# Nanobody variants against an SCP2 domain-containing protein

The target was an SCP2 domain-containing protein from Chloroflexota.

Target sequence: MTTAEIFDAMVQNVNPSAASGLNKTFQWNITGDDPGVYAIKVENGQAELIKGGVEKPDITLTVSDKDWASIVEGKLDPTTAFMTGKIKISGDMMLAMRLQNLFNRPR

Starting nanobody, with both chains numbered sequentially: EVQLVESGGGVVQPGGSLRLSCAASGFTIRSYNLYWYRQAAGIERELIASINPRGDANYVDSVKGRFTISRDNSENTMYLQMNSLRAEDTGLYYCAAGKASGGLISLFKNPDYWGQGTLVTVSS

Backbone model:
């Protein structure tokens, strides 16, 4: 899957119970061979993909295209990715630490 | 009672090999991500290897090619084969387990279960 296809699939696979009560924007800065900036705005249990990102996201994750694809495919768990420095996080760190299972793995 | 028990630590010469075991009881490892951490004296615990329920393994660069993590769900046990050991590999080795979620992002999650550690000393 391309980076763009991954983010299209992610927005379609939001976990409604984890998204309930959120009004936050998550941004990804994807590096590597298939780079891009993607934001997903989560509001009222719904998600909207904003290609190119937004000016003031609540949290930004920086990760290579290959590492992000590995996470999505289930080959690299997010704990390993974070602890080995493959994901860099900036912004609302308390939000990052509280969220689990916000996006289900694409089918 | 949930337990993870490491074994196989010991004293070995540089260039040598050890195989660590992590036996789980009180839960089945089948749906868990499994981890090896190590802690050298005066340093924070660091993740060195992980393996997911499907058997996909990941390593930090310092051990890649020398260490092999594996799991045996039928024995409820995880292993770390350590080859070409170096003095800097000396430390306390912990196994850990964290429930694998169906979610794409677990932005930050500590393992649910930890072992007590097994000591590896690499010295001539």

All structures and binding effects described here were predicted by computation rather than measured.

## L104I

The first mutant replaced Leu104 in the binder's CDR3 with isoleucine, and it ranked worse than the starting nanobody, which remained the template. Isoleucine keeps leucine's size and hydrophobicity but branches closer to the backbone. Neither design could be placed reliably on the target, so no contact could account for the difference.

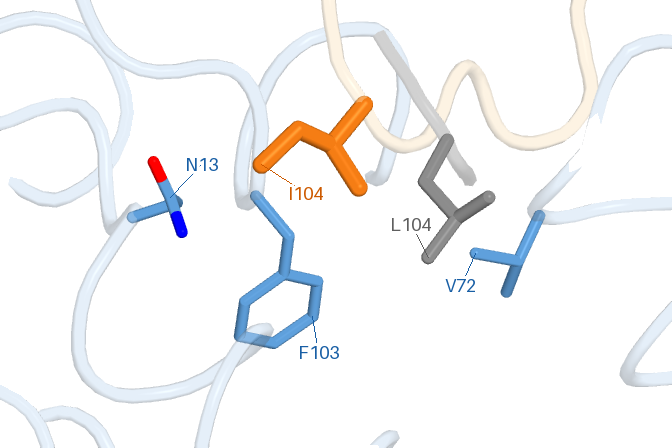
L104I near target Asn13, Val72 and Phe103, with the old binder laid onto the new pose, the old side chain gray, the new one orange and target residues blue. These views use one predicted model apiece and draw its polar contacts as dashes; only those that persist from model to model count as bonds in the text.

## F108G

Computed binding went down when Phe108, also in the binder's CDR3, became glycine. The edit removed a large aromatic side chain and gave the backbone more freedom. Either change could have been costly, but the pose was uncertain both before and after.

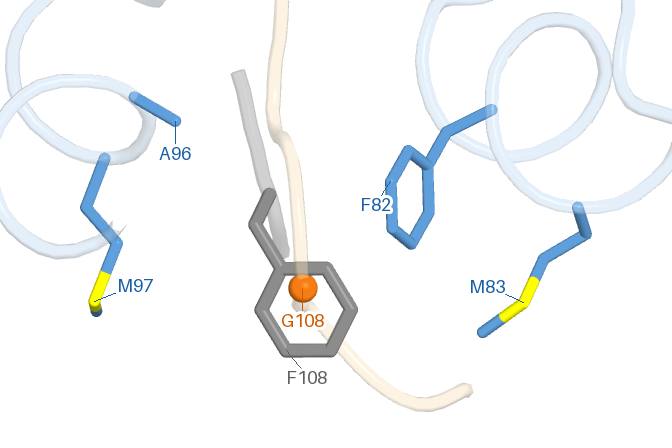
F108G with target Phe82, Met83, Ala96 and Met97.

## N33G and L104V

Pairing N33G in CDR1 with L104V in CDR3 was predicted to be deleterious. The binder lost a polar amide in one loop, and a hydrophobic side chain in the other became one carbon smaller. Neither edit was tried alone and no dependable pose emerged, so their effects could not be separated.

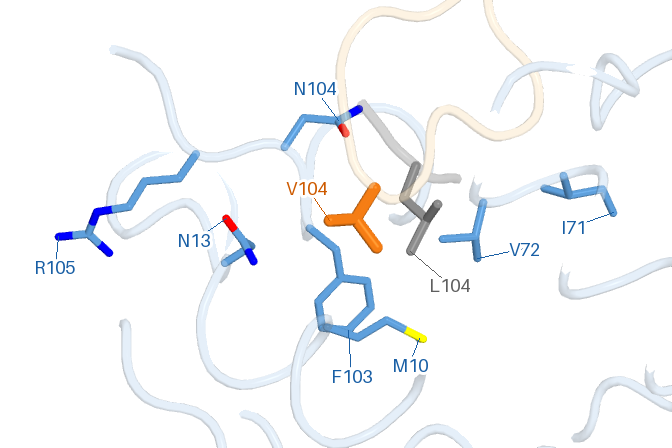
L104V with target Met10, Ile71, Val72 and Phe103 among the residues drawn.

## L104M and L107Y

A mutant with two CDR3 leucines changed, Leu104 to methionine and Leu107 to tyrosine, ranked worse. Methionine is unbranched and more flexible than leucine, while tyrosine brings a ring tipped with a polar hydroxyl. The modelled complexes were too uncertain to show which change mattered.

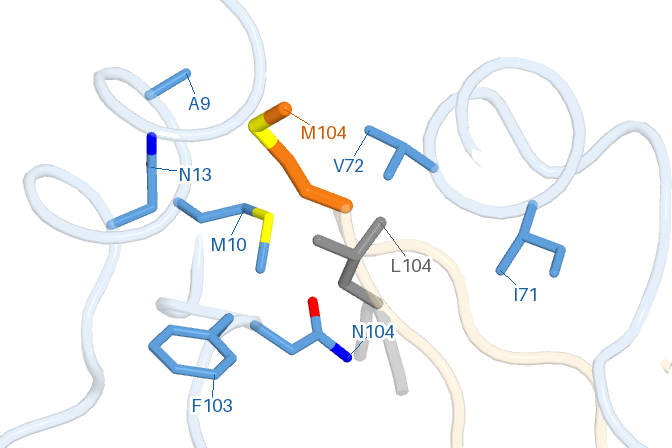
L104M near target Met10, Ile71, Val72 and Phe103.

## D56R

Exchanging Asp56 in the binder's CDR2 for arginine lowered computed binding. A short, negative side chain became a long, positive one. The new charge or length may have been unsuitable, although neither residue had a trustworthy position against the target.

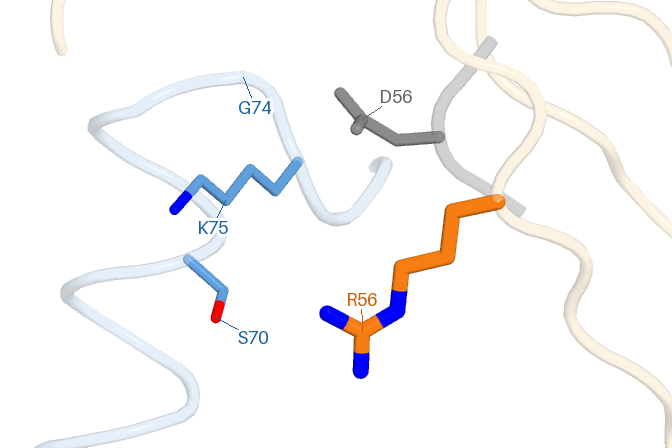
D56R with target Ser70, Gly74 and Lys75.

## F108N

Asparagine in place of the binder's Phe108 was predicted to be deleterious. The pose stayed unresolved, but glycine and asparagine had now both ranked below phenylalanine. Since both lack a large nonpolar surface, a reasonable inference was that this CDR3 position benefited from one.

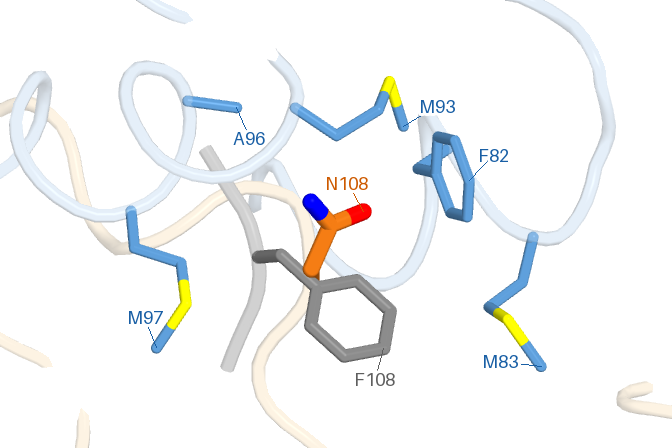
F108N with target Phe82, Met83, Met93, Ala96 and Met97.

## N33Y

With Asn33 in CDR1 changed to tyrosine, the nanobody ranked worse. Tyrosine can still form hydrogen bonds but needs much more room than asparagine. There were no reliable contacts to show whether crowding was the cause.

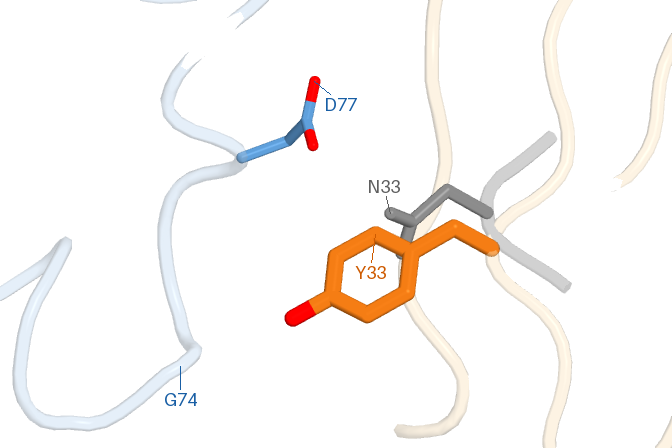
N33Y beside target Gly74 and Asp77.

## N52F

The edit N52F put phenylalanine into CDR2, and computed binding fell. A compact amide gave way to a bulky ring with no hydrogen-bonding group. How either residue met the target remained unclear.

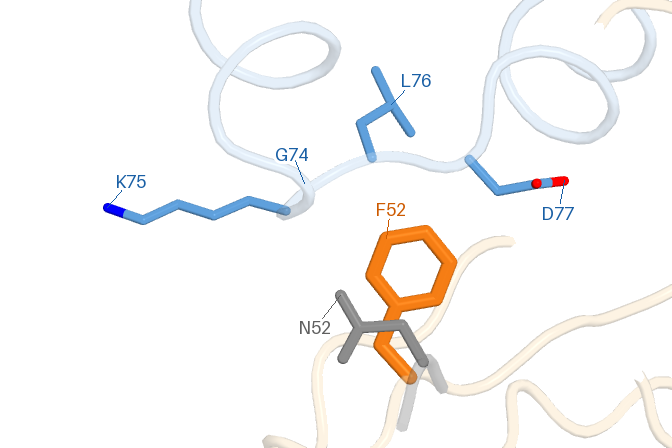
N52F with target Gly74, Lys75, Leu76 and Asp77.

## S50R and N52T

Two CDR2 edits, S50R and N52T, were together predicted to be deleterious. The first swapped a small hydroxyl side chain for a long, charged one, and the second swapped an amide for a short, branched alcohol. The result applied only to the pair, and no credible pose was available to explain it.

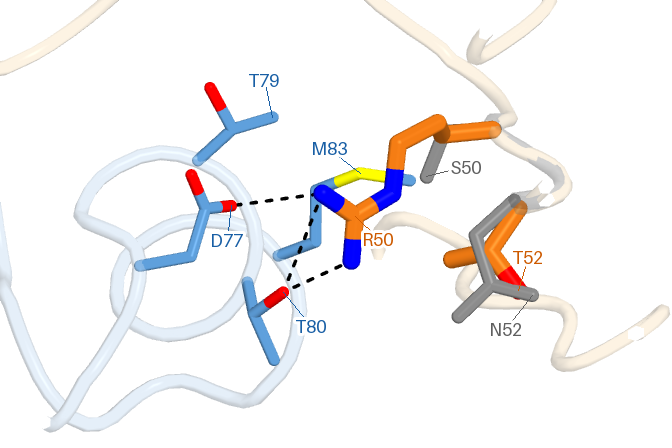
S50R and N52T with target Asp77, Thr79, Thr80 and Met83, the old binder laid onto the new pose.

## L104G and I105V

Changing the binder's Leu104 to glycine and Ile105 to valine sent computed binding down. Both edits took hydrophobic bulk out of CDR3, which may have left less surface to bury. The binder's placement was again too doubtful to test that idea.

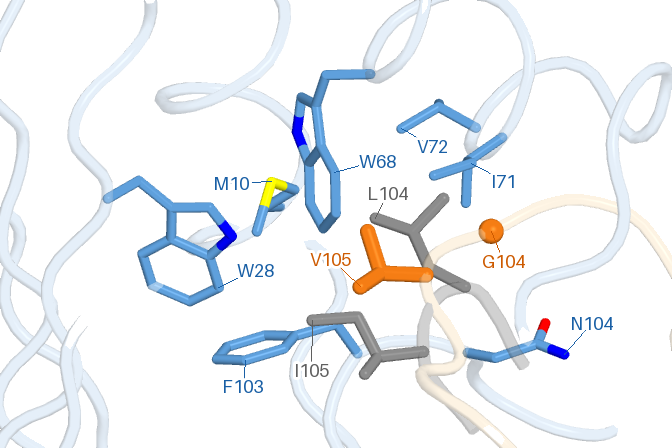
L104G and I105V near target Met10, Trp28, Trp68, Ile71 and Phe103.

## N58I

The mutant carrying isoleucine instead of Asn58 in CDR2 ranked worse, so the starting nanobody was still the template. The edit traded a hydrogen-bond donor and acceptor for a hydrocarbon side chain. With no settled pose, the loss could not be traced to a target residue.

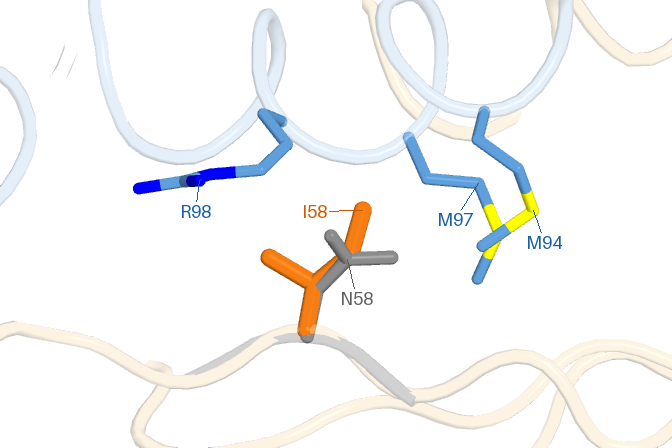
N58I with target Met94, Met97 and Arg98, the old binder laid onto the new pose.

## N52T and D56Y

Combining N52T with D56Y in CDR2 raised computed binding, and this mutant became the template. Unlike its parent, it could be placed on the target with confidence. The binder's Tyr56 lay against target Lys75, while its Thr52 only grazed target Gly74, Lys75 and Asp77.

An aromatic ring can rest along the hydrocarbon part of a lysine, which may be why tyrosine suited this target loop. The edits arrived together, however, so this comparison could credit neither alone.

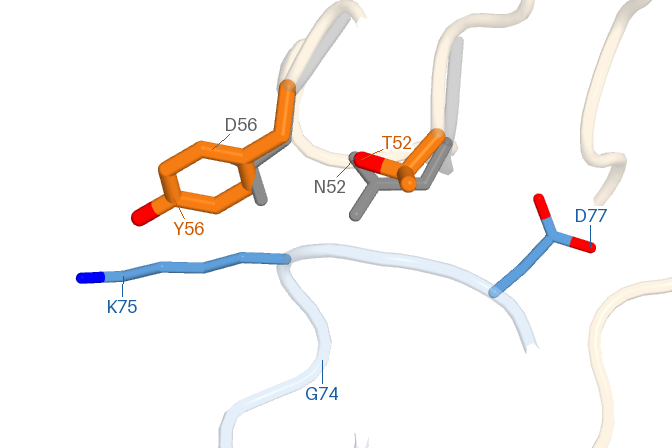
N52T and D56Y with target Gly74, Lys75 and Asp77.

## Y35K

Replacing Tyr35 in the binder's CDR1 with lysine was predicted to be strongly deleterious, and the edit was dropped. In the template, the tyrosine had hydrogen-bonded to target Asp77 and packed against that residue and target Thr79. The mutant no longer had a reliable pose.

Lysine might seem a natural partner for an aspartate. The result suggested that a flexible, charged chain could not substitute for a rigid ring that both packs and holds a hydroxyl in position.

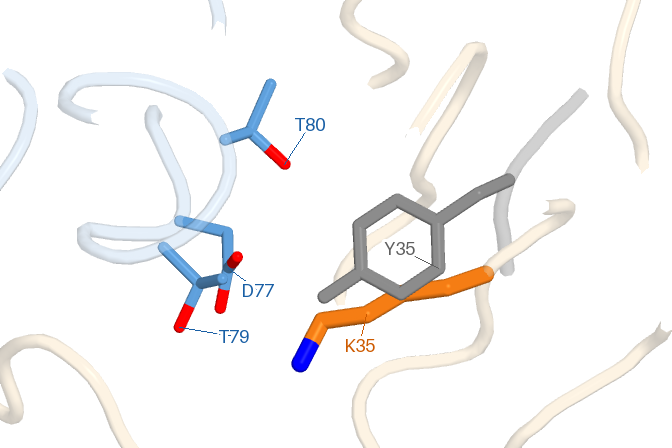
Y35K with target Asp77, Thr79 and Thr80.

## A100D

When Ala100 in CDR3 became aspartate, the nanobody ranked far better. Alanine had made no consistent contact with the target, whereas the new carboxylate formed a salt bridge with target Arg105.

Nearby, the binder's Leu104 gained packing against target Ile71 and Asn104. A hydrogen bond from the backbone of binder Gly103 to target Asn101 was lost, as was contact between binder Ser106 and target Gln100. The charge pair and added packing probably outweighed those losses. A100D joined N52T and D56Y in the template.

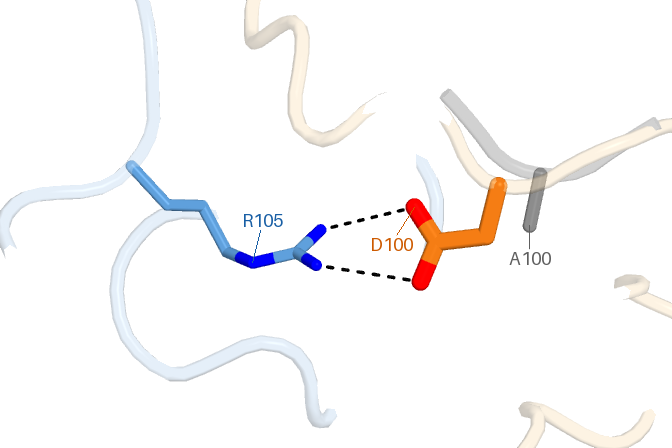
A100D with target Arg105.

## N58V and L104D

Computed binding went down with N58V in CDR2 and L104D in CDR3, and neither edit was kept. The binder's Asn58 had hydrogen-bonded to the backbone of target Lys75 and touched target Leu76. Valine lost that bond, though it packed against target Leu76 and Thr80.

The binder's Leu104 had nestled among target Met10, Trp68, Ile71, Val72, Phe103, Asn104 and Arg105, sharing a backbone hydrogen bond with Phe103. Aspartate instead lay against target Gln100 and Asn101, bonding to the latter's backbone.

The pose also shifted. Target Arg105 lost its salt bridge to binder Asp100, and its backbone hydrogen bond moved from binder Gly102 to Gly103. Binder Ile105 left target Trp28 for Met10 and Trp68. Plausibly the loop slid to keep a charge out of a hydrophobic pocket, but N58V may have contributed to the decline as well.

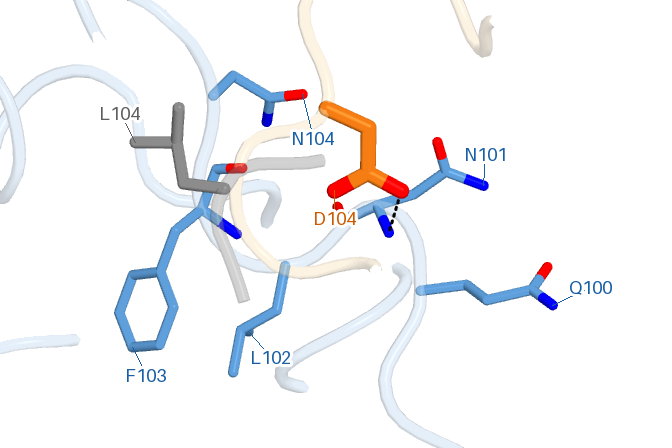
L104D with target Gln100 through Asn104, the old binder laid onto the new pose.

## L107F

Phenylalanine in place of Leu107 in CDR3 was predicted to be strongly beneficial. Leucine had contacted target Pro78, Phe82 and Ile89. The ring kept those partners and also reached target Leu61 and Ile87, while binder Ile105 exchanged its contact with target Trp28 for one with Gln100.

The larger side chain probably filled a nonpolar pocket that leucine had only partly occupied. Tyrosine had been tried here only alongside L104M and on an earlier template, so that mutant was no clean test of a ring. L107F was carried forward.

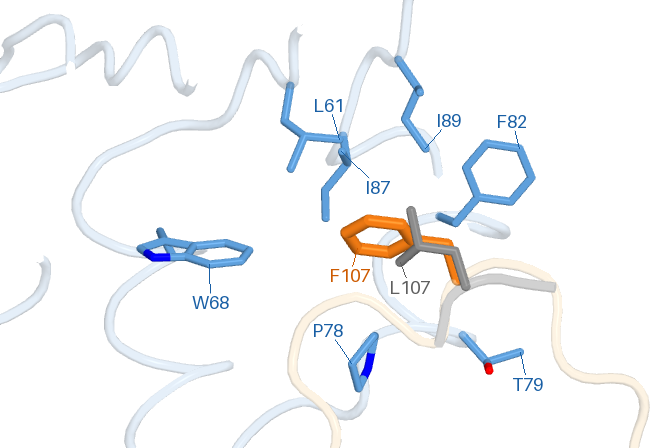
L107F near target Leu61, Pro78, Phe82, Ile87 and Ile89.

## T52N

Returning Thr52 in the binder's CDR2 to asparagine made computed binding go down sharply, and the template kept threonine. Threonine had only brushed the target loop from Gly74 to Asp77, whereas asparagine formed a hydrogen bond to the backbone of target Gly74.

The contacts therefore did not explain the outcome, although threonine's branched shape may have helped to set the conformation of CDR2. This single edit showed that position 52 mattered in this template, and that an added hydrogen bond need not improve a design.

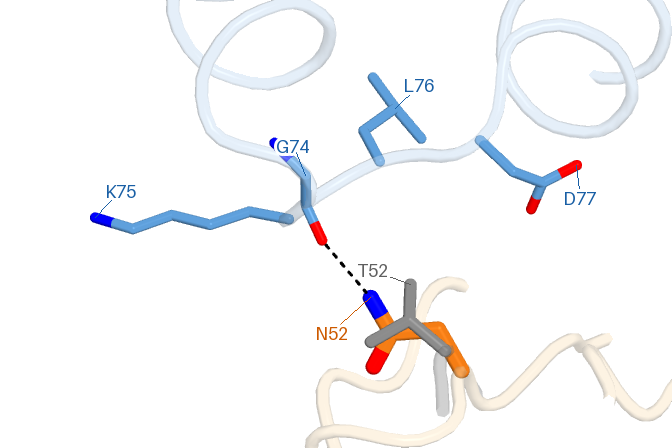
T52N with target Gly74, Lys75, Leu76 and Asp77.

## N52T, D56Y, A100D and L107F together

The best design in the series carried these four edits. It ranked far better than the starting nanobody, and its interface was predicted with confidence.

Final sequence: EVQLVESGGGVVQPGGSLRLSCAASGFTIRSYNLYWYRQAAGIERELIASITPRGYANYVDSVKGRFTISRDNSENTMYLQMNSLRAEDTGLYYCAAGKDSGGLISFFKNPDYWGQGTLVTVSS

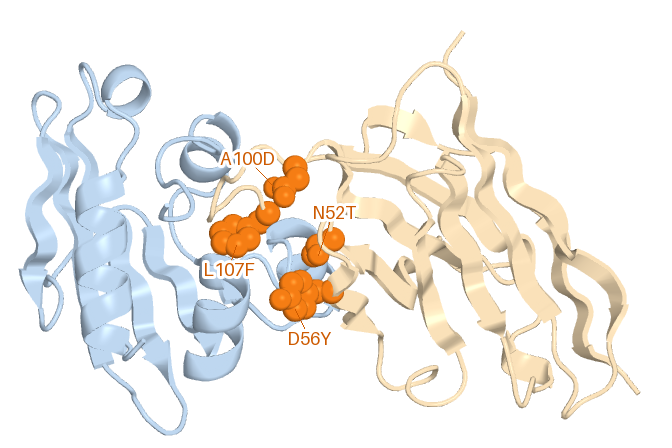
The whole final complex, with the target pale blue, the binder pale orange and the side chains that differ from the start as orange spheres.

The predictions favored a CDR3 that presented large hydrophobic side chains to the target's nonpolar surfaces. Binder Leu104 occupied the pocket around target Met10, Trp68, Ile71 and Val72, and binder Ile105 lay against target Phe103. Binder Phe107 reached target Leu61 and Ile87, while binder Phe108 covered target Phe82, Ile89, Ala96 and Met97. Beside this cluster, the preferred residue at binder position 100 was aspartate, paired with target Arg105. Backbone hydrogen bonds from binder Gly102, Leu104, Ser106 and Lys109 further tied the loop to the target.

Along the target's stretch from Gly74 to Thr80, the favored arrangement mixed hydrogen bonds with packing. Binder Tyr35, Ser50 and Asn58 bonded to target Asp77, Thr80 and the Lys75 backbone, respectively. Threonine was preferred to asparagine at binder position 52, and binder Tyr56 rested on target Lys75, though its own contribution was never isolated.

The predictions argued against small or polar replacements for binder Phe108, aromatic rings at positions 33 and 52, positive charges at 35 and 56, and nonpolar replacements for Asn58. Every mutant that altered binder Leu104 also ranked worse, although most carried a second edit, so leucine remained the best-supported choice there.